Antibody substitutions against a Veillonella BMC domain

Our target is a BMC domain-containing protein from Veillonella.

Target sequence: MDYRIIKAPTAGVSSILQRRIDMSAKLDVKSFEAIGLMQGKLCDMVFAADIAEKASGVTVVDVRGNCPQNLVMIAVFGDTASVETAMKKISEEIEHQKVIFRANPK

Starting antibody Fv, with heavy (H:) and light (L:) chains each numbered sequentially: VH: QVQLVQSGAEVKKPGSSVKVSCKASGGSKRAYIISWVRQAPGQGLEWMGSILVGAGTTNYAQKFQGRVTITADESTSTAYMELSSLRSEDTAVYYCARRNNGRFAHWGQGTLVTVSS VL: DIQMTQSPSSVSASVGDRVTITCRASQGVYNMLNWYQQKPGKAPKLLIYAADSLQSGVPSRFSGSGSGTDFTLTISSLQPEDFATYYCQQAYEGTTFGQGTKVEIK

Backbone model:
């Protein structure tokens, strides 16, 4: 499962993500300190979203786009510490379910 | 409608410790970050550290490493800042503030801590 | 640690004047720069966040600009209630405040 944390996102990053988020959410990407990005199968990303929201005070949205392997991306927005906590918690929970999931990023 | 209410002023002797409380009310039930910022008389603002309430993760300014301990009690929505080995230079107003995406829109009223013999 | 240096240390100005305060970071902080106003005996009040975004309830005579290392707070037409000390604060790596700029009104 691939993920990244972007601290102090640039105007270009904000523009890219803003175009790929549901406009009804009224989310201003520029206002957030950090962004966590994670990509995986739909069931894993719904699971990750639940973990993130329970672990810290973050906002989670899906990032629209097509992937050849039907992968889904979620974006986790908030303070840097909150995003780091959420992504760490997701990573820990995914490792716990390792028997179902091949997550060895070498 | 986030409100932060701090404990009252304290007078302390050099070498002792002080523990200031900050009770949060209103706002979201989700986890949040409380920071502590002090201001010596006639001086500027000095960030001391933060806690992510709920997760317990702390971050401290290098200047205060080893002397400051920030804790929180989720059940009472109260954060605490304890400063040890007090010196006269620690006389200041101590503020708690909610950090929301790097900025502080909500502050406590401040707690004056006076360190004198 | 990122050091924040404000200039000038103080300024004396008349009602109606344009006042400009600068803030310089020791390393780049992108747009992660906030401005506060503090009056004697009161907690700081957030004016500007993300370098140029006006906080709700703050008069439009206040504006911010800059990115990277150099930032400016401008008061377009100084009012008697603007007597205060102003602080910049970076949010890119932890939290650091500038030393303050005192604005005195004649």

The structures and binding effects here, however plausible, are computed predictions rather than measurements.

We begin with H:R99->N and H:G102->M, both in CDR-H3. H:R99 forms salt bridges with the target's E33 and D79 (target residues carry no prefix), and the backbone of H:G102 hydrogen-bonds to D79. This form of the binder is predicted to grip the target far less tightly, so the starting design remains the current lead. No reliable pose emerges. Lost charge pairing or crowding at the glycine could each be responsible.

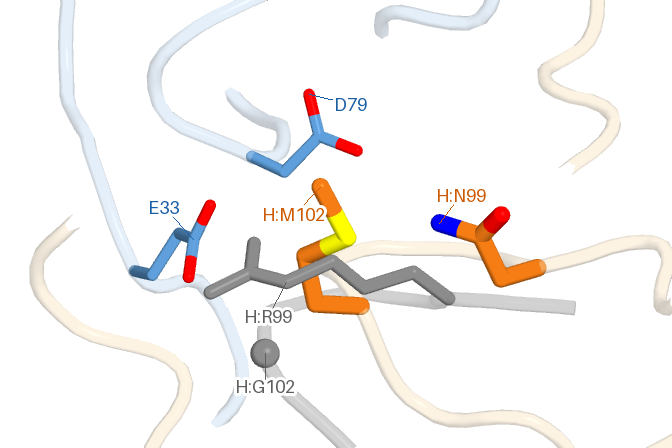
H:R99->N and H:G102->M beside target E33 and D79, with old side chains gray, new ones orange and target residues blue. These views use one predicted model apiece and draw its polar contacts as dashes; the text goes by what most predictions agree on, which may be fewer bonds.

Next is H:L52->Y in CDR-H2, where the leucine rests against T85 on a target helix. Placed in the current lead, it shifts predicted binding very unfavorably, and we discard it. Again there is no dependable pose; perhaps the aromatic ring is too large for the space.

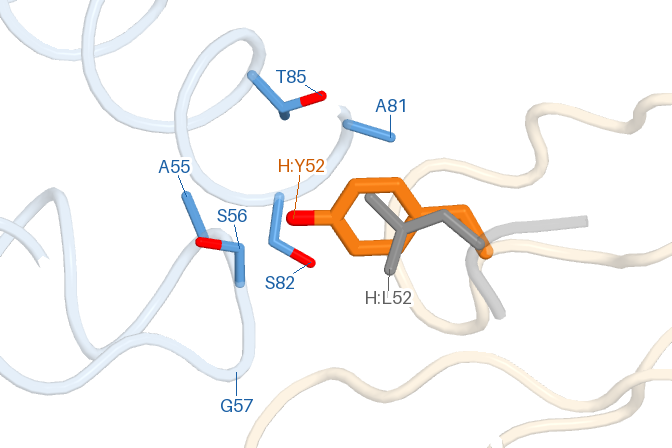
H:L52->Y with target A81, S82 and T85.

Step three pairs H:I33->F in CDR-H1 with L:A91->H in CDR-L3. The isoleucine lies against D79, while the alanine only grazes E33. Bearing these substitutions, the binder is predicted to bind more strongly, and it becomes the current lead. H:F33 reaches A81 as well as D79, and L:H91 both contacts E33 and hydrogen-bonds to it. Each larger side chain plausibly fills spare room, though we cannot divide the credit.

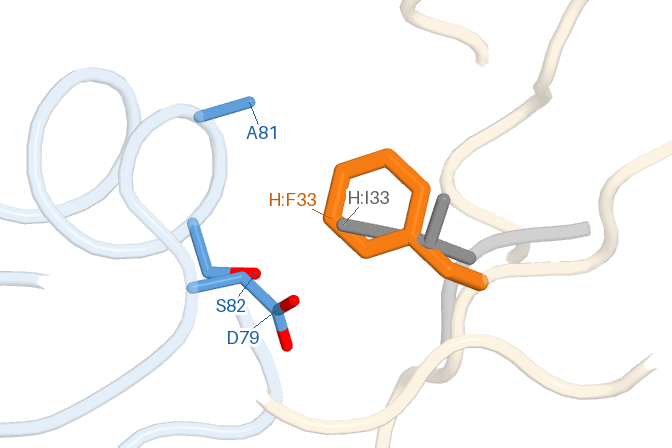
H:I33->F with target D79, A81 and S82.

Now take H:G54->N, at a CDR-H2 glycine with no persistent target contact. It leaves the modelled hold on the target tighter than the current lead's, so we keep it. The asparagine merely brushes K54, A55 and S56, and H:A31 loses its contact with S56. These contacts do not explain the gain.

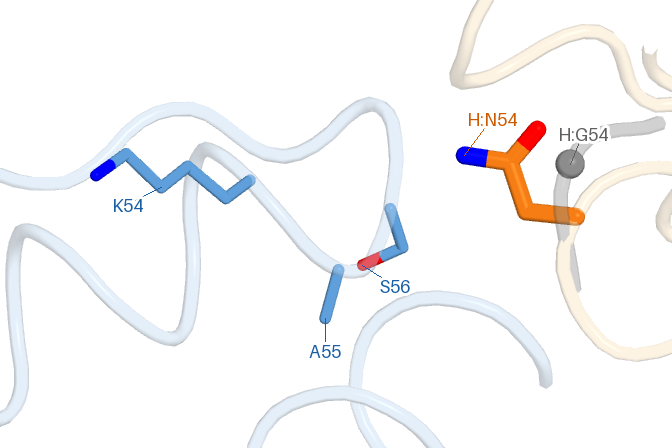
H:G54->N with target K54, A55 and S56.

Step five brings H:A31->L, H:N100->L and L:M32->R. In CDR-H1, H:A31 now sits against G57; in CDR-H3, H:N100 skims D79; and in CDR-L1, L:M32 contacts A8 and E33. Once these are in the sequence, predicted affinity is higher, and all three go forward. H:L31 has no lasting contact, and H:L100 still only skims D79. L:R32 retains A8 and hydrogen-bonds to the backbone of F32 and E33. Meanwhile, the unchanged H:Y32 settles against D79 and hydrogen-bonds to it and S82, so some of the benefit may be indirect.

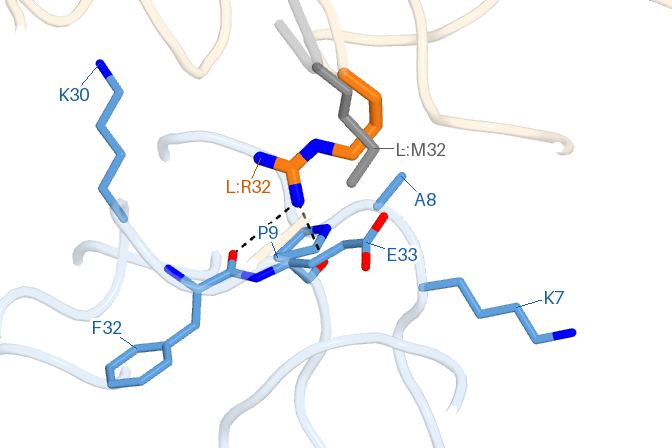
L:M32->R with target A8, F32 and E33.

The binder is next altered by H:Y32->I and L:Y30->Q. Besides those bonds to D79 and S82, H:Y32 lies against G57 and D79, while L:Y30 in CDR-L1 covers A8. The predicted grip is loosened, and we keep neither. H:I32 only brushes S56 and G57. L:Q30 hydrogen-bonds to the backbone of A8, and L:R32 trades its backbone partners F32 and E33 for P9. Isoleucine cannot replace tyrosine's hydrogen bonds, a likely cost, although both substitutions remove a ring.

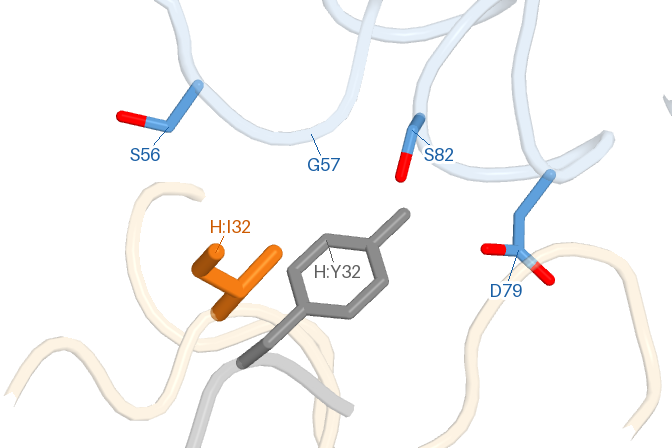
H:Y32->I with target S56, G57, D79 and S82.

Step seven changes the same tyrosines, with H:Y32->F and L:Y30->N, and adds H:N101->S. That CDR-H3 asparagine nestles against F32, E33 and G78, hydrogen-bonds to the backbone of E33 and D79, and bonds to D79 through its own backbone. This form is predicted to grip far less tightly and is dropped. H:F32, lacking the hydroxyl, touches only G57, and L:N30 bonds to the backbone of A8. H:S101 keeps just the F32 contact and its own backbone bond. Serine seems too short to replace the amide, and losses around D79 from two positions may add up.

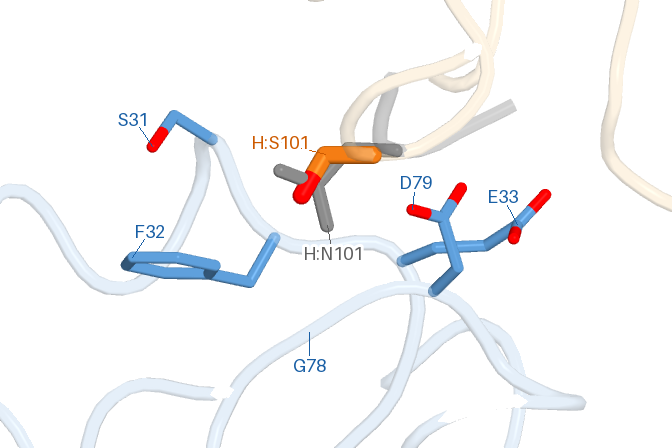
H:N101->S with target F32, E33, G78 and D79.

We turn to CDR-L2 and L:S53->N, where the serine hydrogen-bonds to K30. Placed in the current lead, the substitution leaves predicted binding about where it was, and it is not adopted. The asparagine hardly reaches K30, and neighboring L:D52 loses its salt bridge to that lysine. Apparently these bonds add little, as is common for exposed polar groups that water can satisfy.

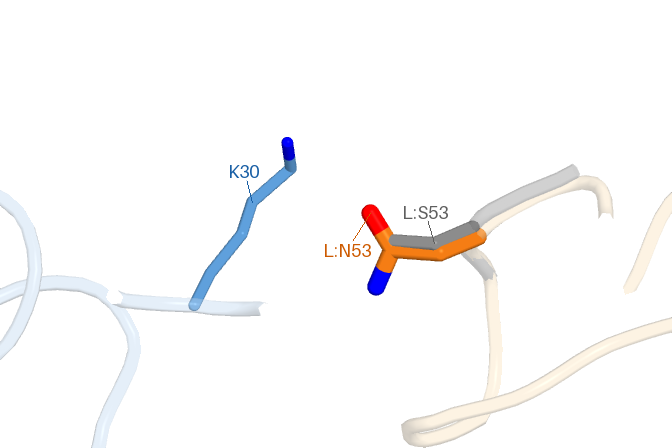
L:S53->N with target K30.

Step nine combines H:R99->K, L:R32->K and L:D52->T. The old residues supply, respectively, the salt bridges to E33 and D79, the A8 contact with backbone bonds to F32 and E33, and the K30 salt bridge. Bearing these substitutions, the binder is expected to bind much less strongly, so the current lead stands. H:K99 pairs only with E33, L:K32 keeps A8 and F32, and L:T52 loses touch with the target. Since the K30 bridge looked dispensable, suspicion falls more on H:K99, whose single amino group spans two carboxylates less readily than arginine's broad tip.

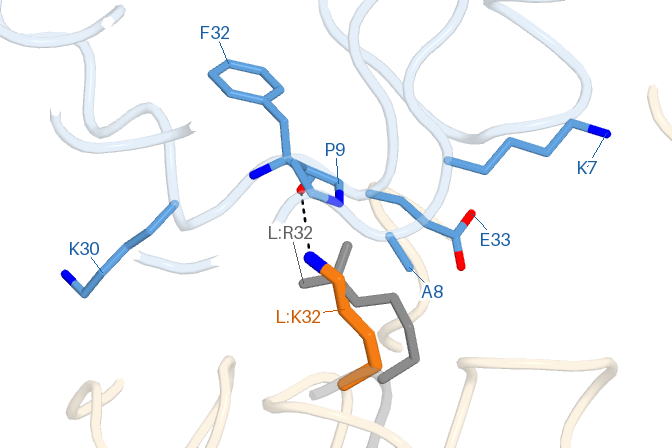
L:R32->K with target A8, F32 and E33.

Now consider H:G102->K alone, at the glycine whose backbone bonds to D79. It leaves the predicted hold far looser than the current lead's and is set aside. No convincing pose forms, despite the acidic residues nearby. As methionine here also accompanied a lost pose, the loop probably needs glycine's small size or backbone flexibility.

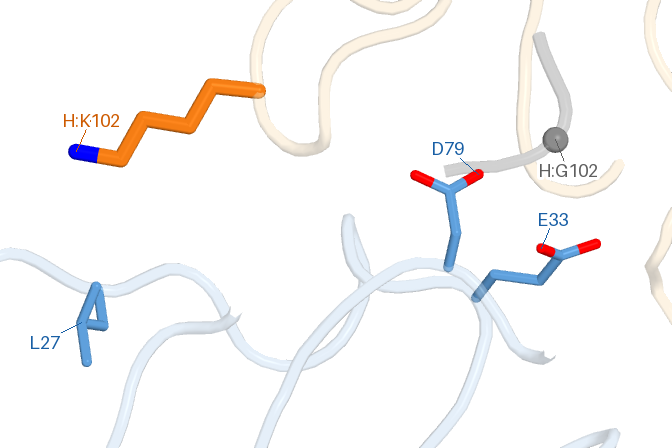
H:G102->K laid onto the earlier design's pose, with target L27, E33 and D79.

Step eleven is L:R32->S, replacing the arginine that touches A8 and bonds to the backbone of F32 and E33. With serine in the sequence, predicted affinity is essentially unchanged, and the current lead keeps arginine. Serine makes only a glancing contact with A8. So the arginine's bonds appear optional, which suggests that step five's gain arose elsewhere and that step nine's loss owes little to this position.

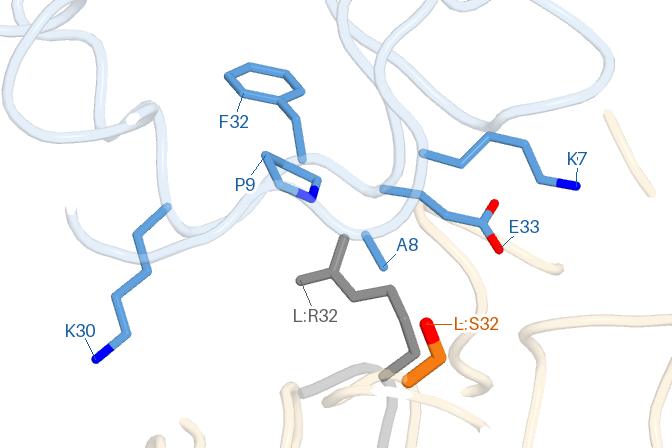
L:R32->S with target A8, F32 and E33.

We then alter the binder by H:R103->S and L:N31->V. The CDR-H3 arginine hydrogen-bonds to the backbone of S31, and the CDR-L1 asparagine grazes P9. The modelled grip is greatly loosened, and both are discarded. Neither new residue holds a contact; framework residue L:Y49 also leaves S31, and L:D52 loses K30. The long arginine may steady this whole edge, though the valine could share the blame.

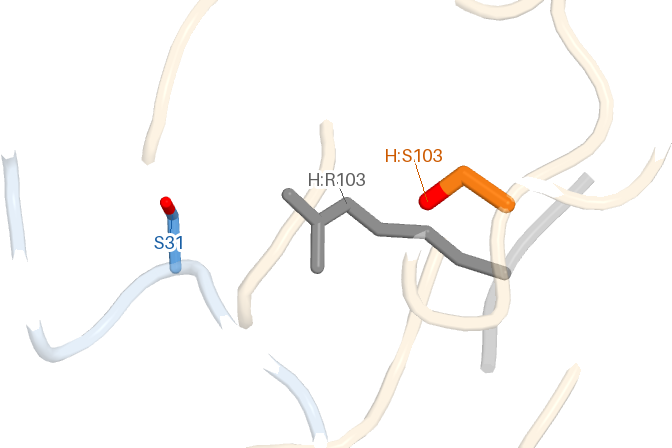
H:R103->S with target S31.

Step thirteen makes H:R99->V, H:L100->Y and L:D52->N, at residues that respectively bridge E33 and D79, skim D79, and pair with K30. This form is predicted to grip much less tightly, and the current lead stays. Valine makes no stable contact, tyrosine brushes F32 and D79, and asparagine scarcely meets K30. H:N101 gains contact with D79, but H:F33 loses A81 and H:G102 loses its D79 bond. Leaving two target carboxylates without their positive partner is the likeliest cause.

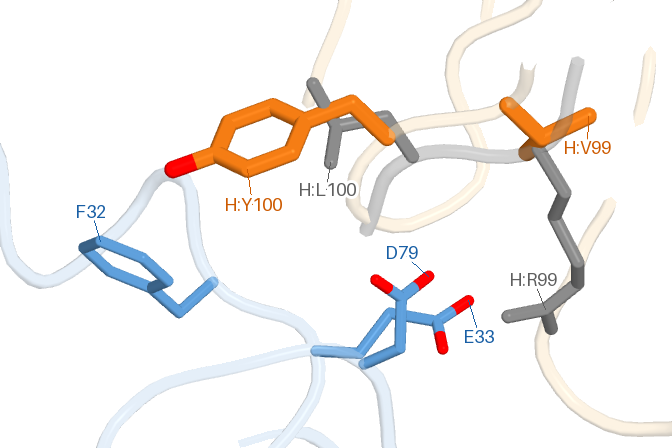
H:R99->V and H:L100->Y with target F32, E33 and D79.

Next come H:Y32->Q and H:A55->Y. The tyrosine contacts G57 and bonds to D79 and S82, while the CDR-H2 alanine just reaches T85. Placed in the current lead, the pair shifts predicted binding unfavorably and is not retained. H:Y55 does settle on T85, but H:Q32 has no consistent contact. Polarity alone seems insufficient there; the rigid ring probably helps position the hydroxyl.

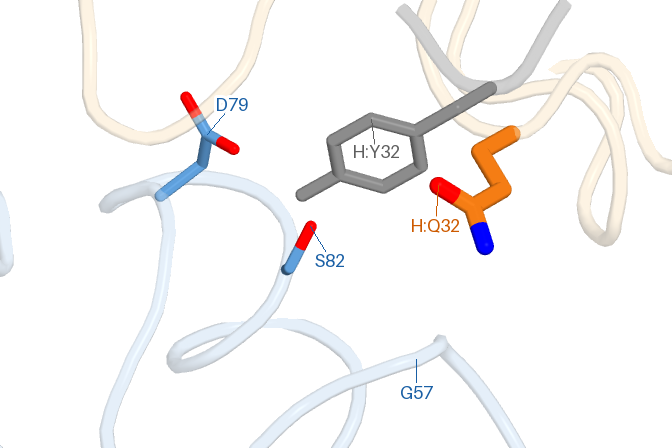
H:Y32->Q with target G57, D79 and S82.

Step fifteen is H:L52->G, at a leucine that now rests on A81. Bearing this substitution, the binder is predicted to bind less strongly, so leucine stays. Glycine loses the contact, and H:Y32 also lets go of D79 and S82. Taken with the earlier tyrosine result, this suggests that a medium-sized nonpolar side chain fits the helix and supports H:Y32.

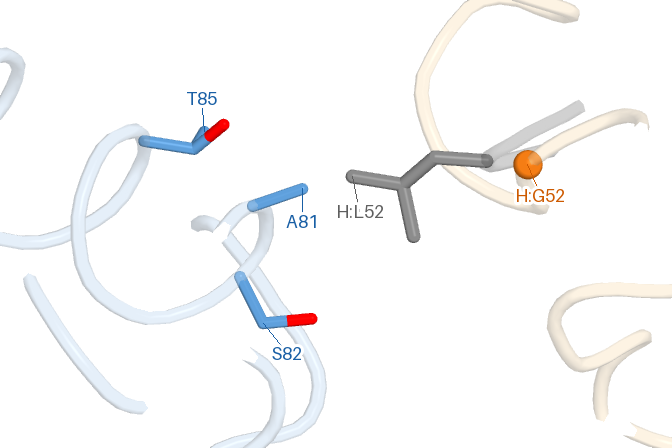
H:L52->G with target A81, S82 and T85.

Step sixteen joins H:A55->L, H:R99->Y and L:S53->G, at residues that respectively graze T85, bridge E33 and D79, and bond to K30. They leave the expected hold far looser than the current lead's, and none is kept. No trustworthy pose remains to inspect, but removal of H:R99 is again the natural suspect.

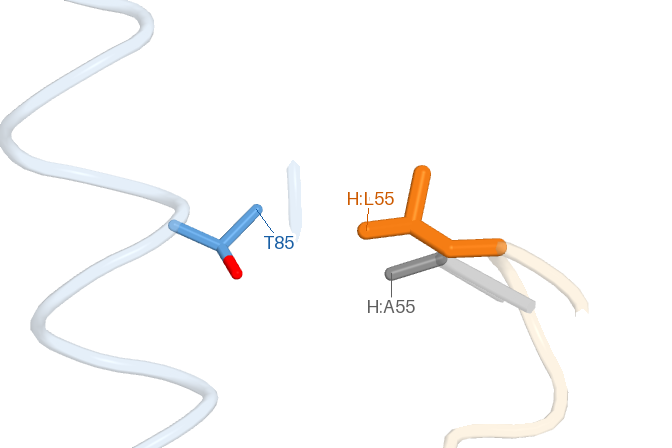
H:A55->L laid onto the earlier design's pose, with target T85.

The best design overall is therefore the one from step five, carrying H:A31->L, H:I33->F, H:G54->N, H:N100->L, L:M32->R and L:A91->H. Its interface is modelled with confidence, and it is predicted to bind far better than the start.

Its sequence: VH: QVQLVQSGAEVKKPGSSVKVSCKASGGSKRLYFISWVRQAPGQGLEWMGSILVNAGTTNYAQKFQGRVTITADESTSTAYMELSSLRSEDTAVYYCARRLNGRFAHWGQGTLVTVSS VL: DIQMTQSPSSVSASVGDRVTITCRASQGVYNRLNWYQQKPGKAPKLLIYAADSLQSGVPSRFSGSGSGTDFTLTISSLQPEDFATYYCQQHYEGTTFGQGTKVEIK

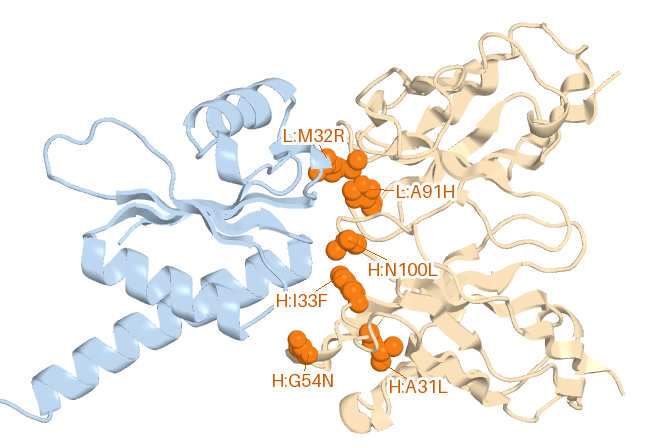
The whole final complex, with the target pale blue, the binder pale orange and side chains that differ from the start as orange spheres.

So what does this target want? The predictions favor a binder centered on its acidic pair, E33 and D79. That means arginine at H:99 to span both, asparagine at H:101 to bond to their backbone, and glycine at H:102. Around that core they favor tyrosine at H:32 for D79 and S82, leucine at H:52 for A81, and a long hydrogen-bond donor at H:103 for S31. They also favor the pairing of H:F33 with L:H91, and asparagine at H:54 for reasons that remain unclear. Of these positions, only H:52, H:54 and H:102 were changed alone, so the other preferences are less certain.

The K30 contacts and the side chain at L:32 look more forgiving. The predictions argue against replacing H:R99, even with lysine, against long side chains at H:102, against tyrosine or glycine at H:52, and against giving up the ring or hydroxyl of H:Y32.